# Editing an antibody Fv against an Actinomycetota dodecin

The starting design was an antibody Fv that sat across a helix and the adjoining loop of its target, a dodecin family protein from Actinomycetota.

Target sequence: MRYAEIRLVSGDVHAVEGTLEEVEKGLSDAARSGQARLAWFKEHDTGDQIGINPAHVAVLRASETSD

Starting design: VH: QVQLPESGPRLVKPSETLSLTCSVSGESIDSDRDFVTWIRQHPGKGLEWIGNIDLRGITDYSPSLKTRLTISIDTSKNQFYLRLNSATAADTAVYYCARLTLGSPKNVDLDDDTEVWGQGTTVTVSS VL: DIVMTQSPLSLPVTPGEPASISCRSSQSVELLPNIQLLDWYLQKPGQSPQLLIYLASKRFSGVPDRFSGSGSGTYFTLKISRVEAEDVGVYYCMQLAGEAPTFGQGTKVEIK

Structure prediction before any mutation:
């Protein structure tokens, strides 16, 4: 199962569903729409919606869970 | 066919409110990934971003204009509005609206974003 | 606000030859290494602006492949590999990283 880890400048890490490319597009789409808007993802572990401020992202890393 | 004609008074007196309407025709605004942006072009000075609004009514305003600026939407009419209070000669410009429609976040291999600009309308602020 | 400075401001060109326009930002416009919040627009005479390049290097739909963009951080370049007569107009860079998007002052490209 594929997910991406988003590390914020605060040090917090969030695992979200999607490939690296899908998450990059979500972040760039939000950034292109202005400073008032978040990138929305499905959190990997909980299935909950999570809104990420693109300006607060420091690192993206692709990940997989083992079986 | 999507079109974005801008309309409103061409001449505005100083201290009055500049009011413009951007109408979307041909295709309804029906996605929270649709944004209408207002941009103006001053004589001899190039382009200036004013602000934008999405389908939910969430706005983002230029800090330099924010205290005088209201951008709004009427989804039933597919119309977007710009109001700029207390007009001065510095507000003389060609005003454009532009619609950005973002493609699906899940189909990264399909480049289906669209960006459509209105033809622009000249507003002169003069006594 | 992030100040965008273009060079040159006027660029006379000969059809068939390459052209290059630079854009420098007062602050980094990088969101992530693969995401540079920098767009290029062309405004042809008498027309509204049209998007050419987004995210520094991605060609927008319908834009000919003679246009390319590159750069990162604070320095960006738009290149036209072989200029055609229809490429005349004013080119603007725009950043989307700051509190508000801001444009460069424009580069007027004209046939000499």
């Amino acid at each position: 199962m594929r997910y991406a880890e988003i590390r914020l400048v605060s040090g917090d890490v969030h695992a979200v569903e999607g490939t690296l490319e899908e998450v990059e597009k979500g972040l760039s789409d939000a950034a292109r729409s202005g400073q008032a808007r978040l990138a929305w993802f499905k959190e990997h572990d909980t299935g909950d919606q999570i809104g990420i401020n693109p300006a607060h992202v420091a690192v993206l890393r692709a990940s997989e869970t083992s079986d | 066919q999507v079109q974005l004609p801008e309309s409103g008074p061409r001449l505005v007196k100083p201290s009055e409110t500049l009011s413009l309407t951007c109408s979307v025709s041909g295709e309804s605004i029906d996605s929270d990934r649709d944004f209408v942006t207002w941009i103006r072009q001053h004589p001899g000075k190039g382009l200036e971003w004013i602000g934008n609004i999405d389908l939910r009514g969430i706005t983002d305003y230029s800090p330099s204009l924010k205290t005088r600026l209201t951008i709004s939407i009427d989804t039933s009419k597919n119309q977007f509005y710009l109001r700029l209070n207390s007009a001065t000669a510095a507000d003389t410009a060609v005003y454009y609206c532009a619609r950005l429609t973002l493609g699906s976040p899940k189909n990264v291999d399909l480049d289906d974003d669209t960006e459509v600009w209105g033809q622009g309308t000249t507003v002169t602020v003069s006594s | 606000d992030i100040v965008m400075t273009q060079s040159p401001l006027s660029l006379p060109v000969t059809p068939g030859e390459p052209a290059s326009i630079s854009c420098r930002s007062s602050q980094s416009v990088e969101l992530l290494p693969n995401i540079q919040l920098l767009d290029w627009y062309l405004q042809k005479p008498g027309q509204s602006p049209q998007l050419l390049i987004y995210l520094a290097s991605k060609r927008f739909s319908g834009v000919p492949d003679r246009f390319s963009g590159s750069g990162s951080g604070t320095y960006f370049t738009l290149k036209i590999s072989r200029v055609e007569a229809e490429d005349v107009g004013v080119y603007y860079c725009m950043q989307l990283a700051g509190e508000a998007p801001t444009f460069g002052q424009g580069t007027k490209v004209e046939i000499k």

Numbering runs sequentially along each chain, without an antibody numbering scheme. Binder residues are labelled heavy or light, and unlabelled residues belong to the target.

The heavy chain met the helix at Lys25, Asp29 and Ser33, and its CDR-H2 reached the loop at Gln35 and Arg37. The light chain covered Glu24, Ser28 and Ala31, while its CDR-L1 leucines extended to Pro54, Val57 and Leu60. Both chains contacted Arg32.

All structures and binding changes here came from computational prediction, and none was measured at the bench.

## Heavy F35L

Heavy Phe35, in CDR-H1, rested against Ser33 and Arg37. With leucine in its place, computed binding was essentially unchanged, so the starting design remained the running best. The smaller side chain still reached Ser33 but not Arg37, and light Asp39 gained a salt bridge to Arg32. The aromatic ring appeared dispensable.

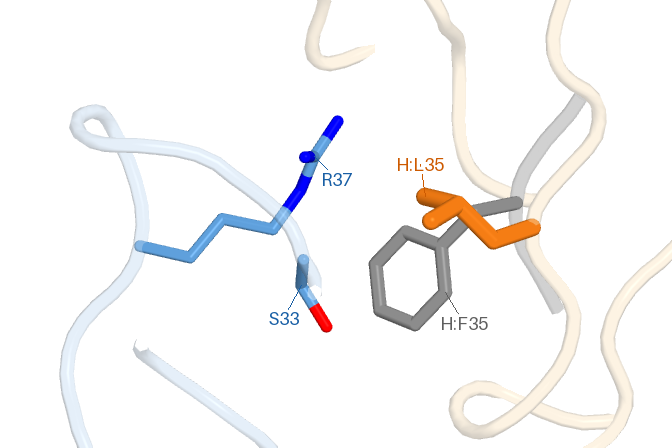
Heavy F35L is shown with the old side chain in gray, the new one in orange, and target Ser33 and Arg37 in blue. Dashes in these pictures mark polar contacts in a single prediction; the text goes by what most predictions agree on, which may be fewer bonds.

## Heavy K106N

This edit put asparagine in place of a CDR-H3 lysine that only grazed Glu22. The design scored level with the running best and was not kept. Heavy Asn106 was just as distant a partner for Glu22, suggesting that the positive charge had contributed little.

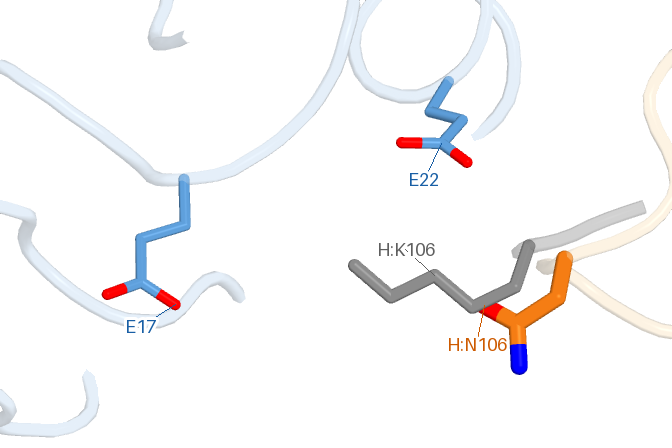
Heavy K106N is shown near target Glu17 and Glu22.

## Light L55V

Light Leu55, in CDR-L2, lay against Ser28 and Arg32. Shortening it to valine made no real difference to predicted binding, and the leucine stayed. Valine hardly reached either residue. Meanwhile, heavy Pro105 met Gly26, and Arg32 switched its salt bridge from heavy Asp113 to light Asp39, adjustments that may have offset the lost packing.

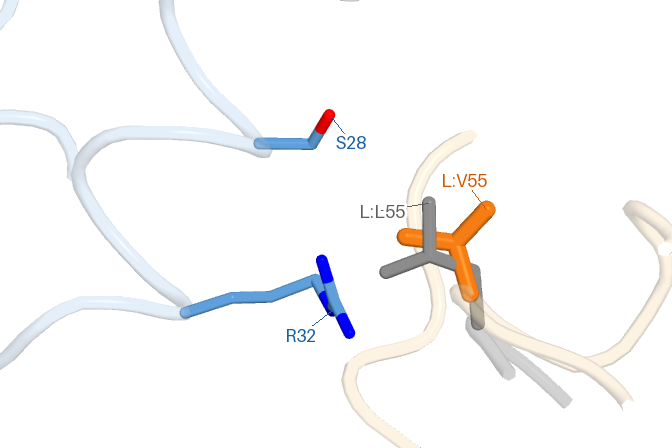
Light L55V is shown beside target Ser28 and Arg32.

## Heavy L102F

Heavy Leu102, a CDR-H3 residue in contact with Asp29, became phenylalanine. Computed binding went up, making this design the running best.

The ring kept the Asp29 contact and also lay against Arg32, whose salt bridge moved from heavy Asp113 to light Asp39. A flat ring suits arginine's long chain and planar tip, so wider coverage of the helix was a plausible reason for the gain. It came despite like charges drawing close, with heavy Arg56 near Arg37 and heavy Asp109 near Glu21.

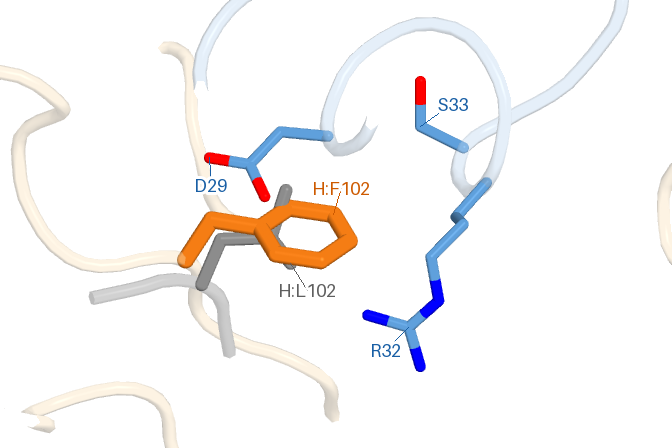
Heavy L102F is shown with target Asp29, Arg32 and Ser33.

## Heavy F102E, G103E and D113W

These edits all fell in CDR-H3. Heavy Phe102 had covered Asp29 and Arg32, heavy Gly103 had brushed Lys25 and Asp29, and heavy Asp113 had paired with Lys25 while sitting near Asp29. Predicted binding was far weaker, and the set was discarded.

Heavy Glu102 scarcely met Asp29, and heavy Glu103 found no lasting partner. Heavy Trp113 lay against Arg32 but could not replace the salt bridge. Light Ile35 lost Ser28 and light Tyr54 lost Arg32. Adding acids near Asp29 while removing the phenylalanine ring probably hurt, although no single edit could be blamed.

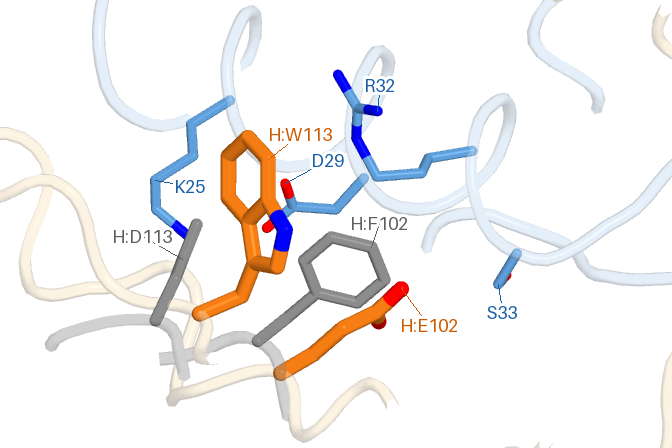
Heavy F102E and D113W are shown with target Lys25, Asp29, Arg32 and Ser33.

## Heavy R33L

Heavy Arg33, in CDR-H1, formed a salt bridge with Asp29 while lying near the similarly charged Lys25. Replacing it with leucine left the design much less likely to bind, by the model, and the arginine was retained.

Leucine made no stable contact with the target. Heavy Val108 also came away from Glu21, and light Tyr54 from Arg32. In this setting, the likely cost was giving up the salt bridge with no packing at that position in return.

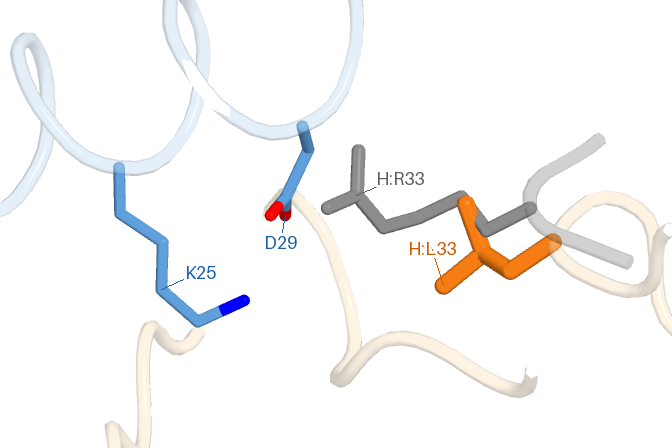
Heavy R33L is shown near target Lys25 and Asp29.

## Heavy T59K

Lysine replaced heavy Thr59, a CDR-H2 residue at the fringe of Ala36 and Arg37. Computed binding held steady, and the edit was not adopted. The lysine stayed equally peripheral, which may explain why an extra positive charge was tolerated. Heavy Arg56 no longer sat close to Arg37.

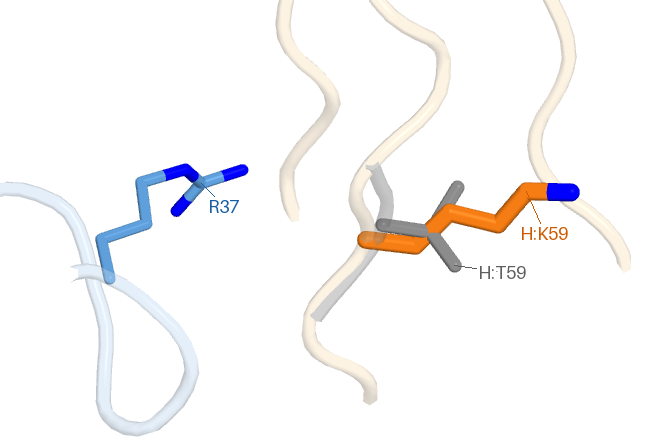
Heavy T59K is shown beside target Arg37.

## Light L96V

Light Leu96, in CDR-L3, pressed against Arg32 and was trimmed to valine. The design scored about the same as the running best, which stayed in place. Valine preserved the Arg32 contact, and heavy Asp60 picked up Ala36. A shorter hydrophobic side chain seemed sufficient here.

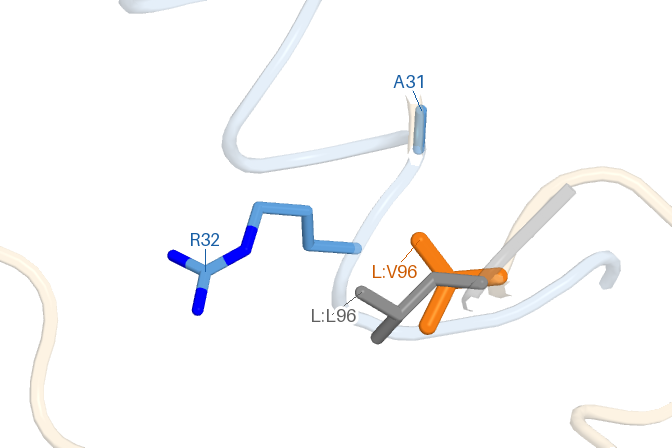
Light L96V is shown with target Ala31 and Arg32.

## Heavy R33L and L100H with light A97K

Here the edit to heavy Arg33, the partner of Asp29, was combined with edits to heavy Leu100 in CDR-H3 and light Ala97 in CDR-L3, neither of which had a persistent target contact. Predicted binding was stronger, and all three were carried into the new running best.

This time heavy Leu33 settled against Asp29 and Ala30. Light Lys97 hydrogen-bonded to Gln35 through its own backbone, while heavy His100 had no consistent contact. Since R33L alone had been expected to hurt badly, one or both companion edits probably changed how the leucine sat. Their separate contributions remained unknown.

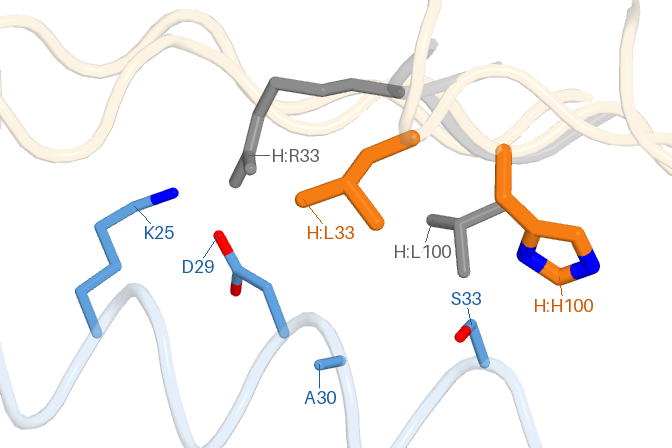
Heavy R33L and L100H are shown with target Lys25, Asp29, Ala30 and Ser33.

## Heavy V108S with light L31Y and D39Y

Heavy Val108 in CDR-H3 had touched Glu21, Glu22 and Lys25. In CDR-L1, light Leu31 had rested on Pro54 and light Asp39 had formed a salt bridge with Arg32. With serine at the first position and tyrosines at the others, computed binding fell sharply, and none of the edits was kept.

The Fv shifted on the target, and heavy Ser108 lost contact. Light Tyr31 stayed on Pro54 and hydrogen-bonded to its backbone, while light Tyr39 lay against Arg32. However, light Ile35, light Leu37 and light Leu55 came off Ser28, Ala31 and Arg32, respectively. The bulky tyrosines may have pushed the light chain off the helix, though the edits were not tested separately.

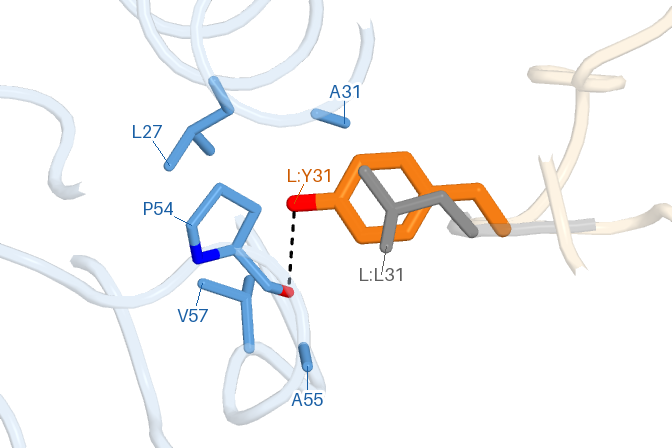
Light L31Y is shown among target Leu27, Ala31, Pro54, Ala55 and Val57.

## Light P101R

Arginine was introduced at light Pro101, a CDR-L3 position with no regular target contact. By the model, this design was more likely to bind, and it became the running best.

Light Arg101 hydrogen-bonded to the backbone of Arg32, whose side chain returned from light Asp39 to heavy Asp113. Backbone carbonyls near a helix end are often free to accept hydrogen bonds. Arginine has the reach and the donors that proline lacks, which likely explained the gain.

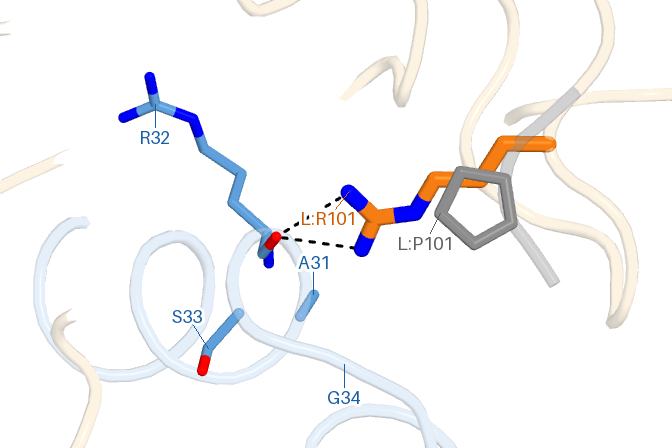
Light P101R is shown with target Ala31, Arg32, Ser33 and Gly34.

## Heavy V108P

Heavy Val108, now lying against Glu22 and Lys25, was changed to proline. Predicted binding was neither stronger nor weaker, so valine remained. Proline made no sustained contact, implying that this packing mattered little. It also suggested that losing these contacts had not, by itself, caused the drop in the design containing V108S.

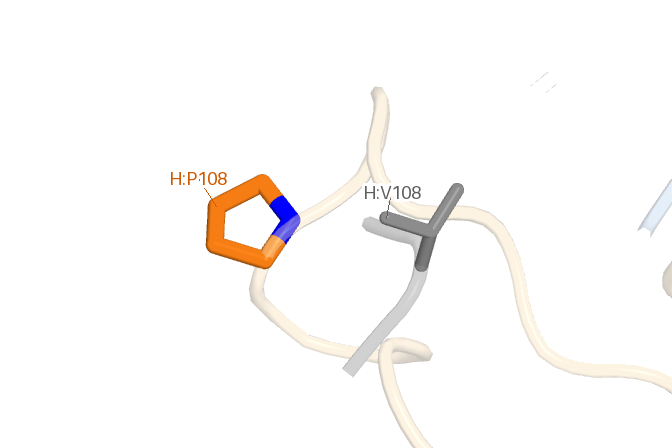
Heavy V108P is shown with the old binder overlaid on the new pose and no target residue near enough to draw.

## Heavy R56L

Heavy Arg56, in CDR-H2, sat close to the like charge of Arg37 and was swapped for leucine. Computed binding did not move appreciably, and the edit was set aside. Leucine removed the charge pairing but engaged nothing, so any repulsion had probably been mild.

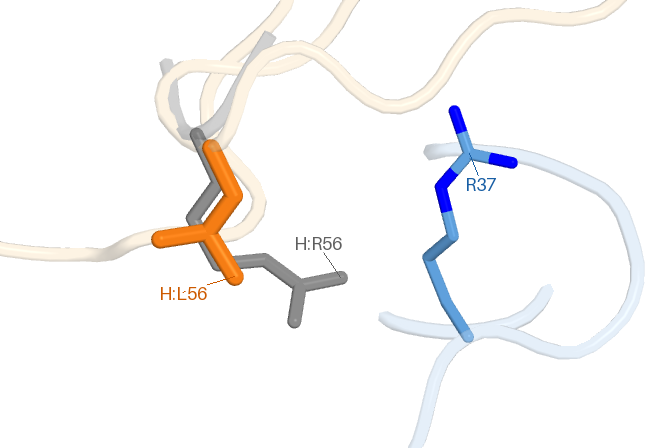
Heavy R56L is shown near target Arg37.

## Light Y54D

The framework residue light Tyr54 leaned on Arg32. The design with aspartate there scored on a par with the running best and did not replace it.

Light Asp54 and light Asp39 both formed salt bridges to Arg32, and heavy Phe35 and heavy His100 packed against it. In exchange, heavy Asp113 lost its bridge to Arg32, and light Leu55 left Ser28 and Arg32. These gains and losses apparently cancelled.

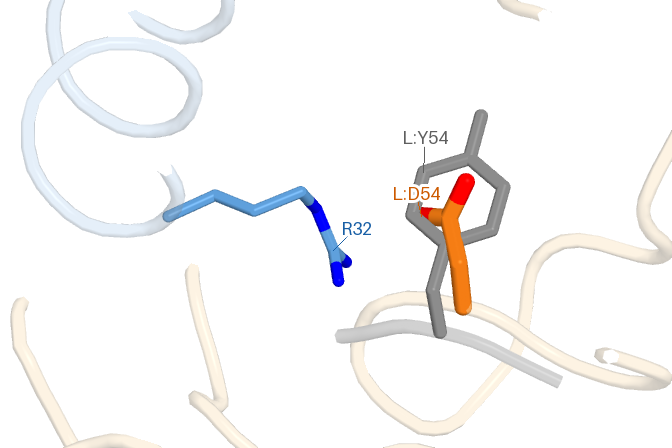
Light Y54D is shown beside target Arg32.

## Heavy D60L

Leucine replaced heavy Asp60, a CDR-H2 residue that touched Gly34, hydrogen-bonded to the Gln35 backbone and formed a salt bridge with Arg37. The design scored below the running best, and the aspartate stayed.

Leucine only skimmed Gln35. Heavy Asn52 also lost its hydrogen bond to the Ser33 backbone, and the backbones of light Lys97 and light Gly98 lost theirs to Gln35. The carboxylate seemed to secure a polar network across both chains, a role leucine could not fill.

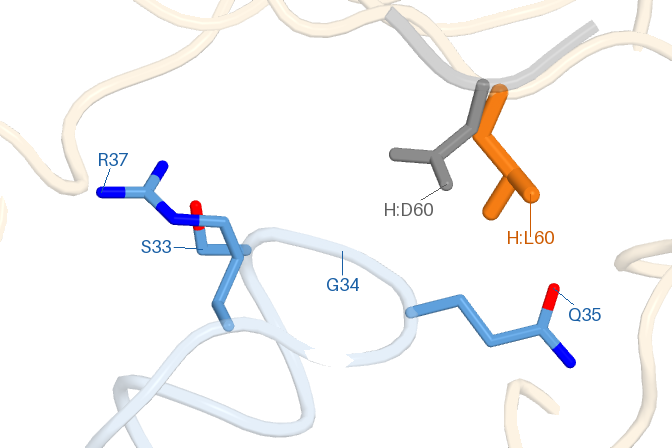
Heavy D60L is shown with target Ser33, Gly34, Gln35 and Arg37.

## Heavy T59V

Heavy Thr59, still at the edge of Arg37, was changed to the similarly shaped valine. Predicted binding was unaffected, and the edit was not carried forward. Valine made the same glancing contact. As with lysine earlier, the side chain here seemed to matter little.

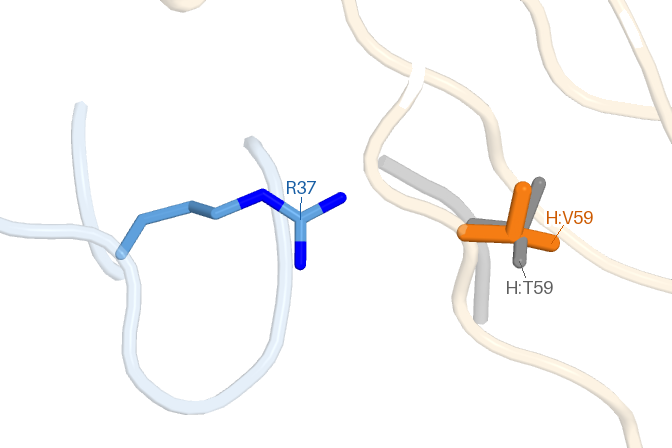
Heavy T59V is shown near target Arg37.

## Heavy F102H

Heavy Phe102, by now covering Asp29, Arg32 and Ser33, became histidine. Computed binding stayed about level, leaving the running best unchanged.

Histidine packed against Asp29 and hydrogen-bonded to both Asp29 and Ser33. Heavy Phe35 took up contact with Arg32, whose salt bridge moved from heavy Asp113 to light Asp39. The polar ring seemed to recover through hydrogen bonds what it gave up in packing.

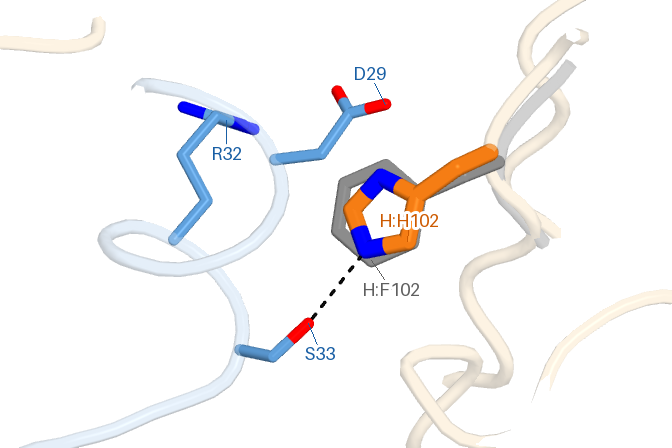
Heavy F102H is shown with target Asp29, Arg32 and Ser33.

## The final design and what the target favored

The best design overall carried heavy R33L, L100H and L102F with light A97K and P101R. Its predicted binding was far stronger than that of the start, and its interface was modelled with confidence.

Final design: VH: QVQLPESGPRLVKPSETLSLTCSVSGESIDSDLDFVTWIRQHPGKGLEWIGNIDLRGITDYSPSLKTRLTISIDTSKNQFYLRLNSATAADTAVYYCARHTFGSPKNVDLDDDTEVWGQGTTVTVSS VL: DIVMTQSPLSLPVTPGEPASISCRSSQSVELLPNIQLLDWYLQKPGQSPQLLIYLASKRFSGVPDRFSGSGSGTYFTLKISRVEAEDVGVYYCMQLKGEARTFGQGTKVEIK

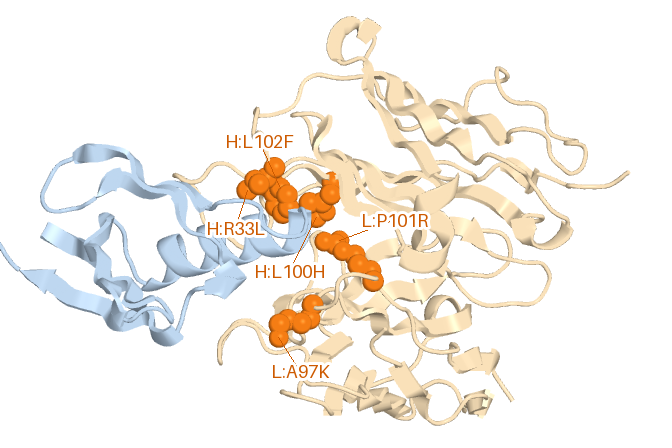
The final complex is shown with the target in pale blue, the binder in pale orange and the side chains that differ from the start as orange spheres.

The predictions favored close coverage of the helix from Asp29 to Ser33. Heavy position 102 did best with a ring, either phenylalanine or histidine. Heavy Leu33 packed over this stretch and on to Arg37, but was favored only alongside its companion edits. At Arg32, the preferred design offered a long hydrogen-bond donor to the backbone, light Arg101, plus a hydrogen bond from heavy His100 and an acid for the side chain. That acid could come from either chain.

The loop from Gly34 to Arg37 favored polar partners, especially heavy Asp60, with backbone hydrogen bonds from CDR-L3 alongside. Heavy positions 56, 59, 106 and 108 tolerated the single edits tried and offered no predicted gain.

The predictions argued against making heavy position 60 hydrophobic or removing heavy Arg33 without compensation. With less certainty, because those edits came in groups, they also disfavored adding acids near Asp29 and crowding CDR-L1 with bulky rings.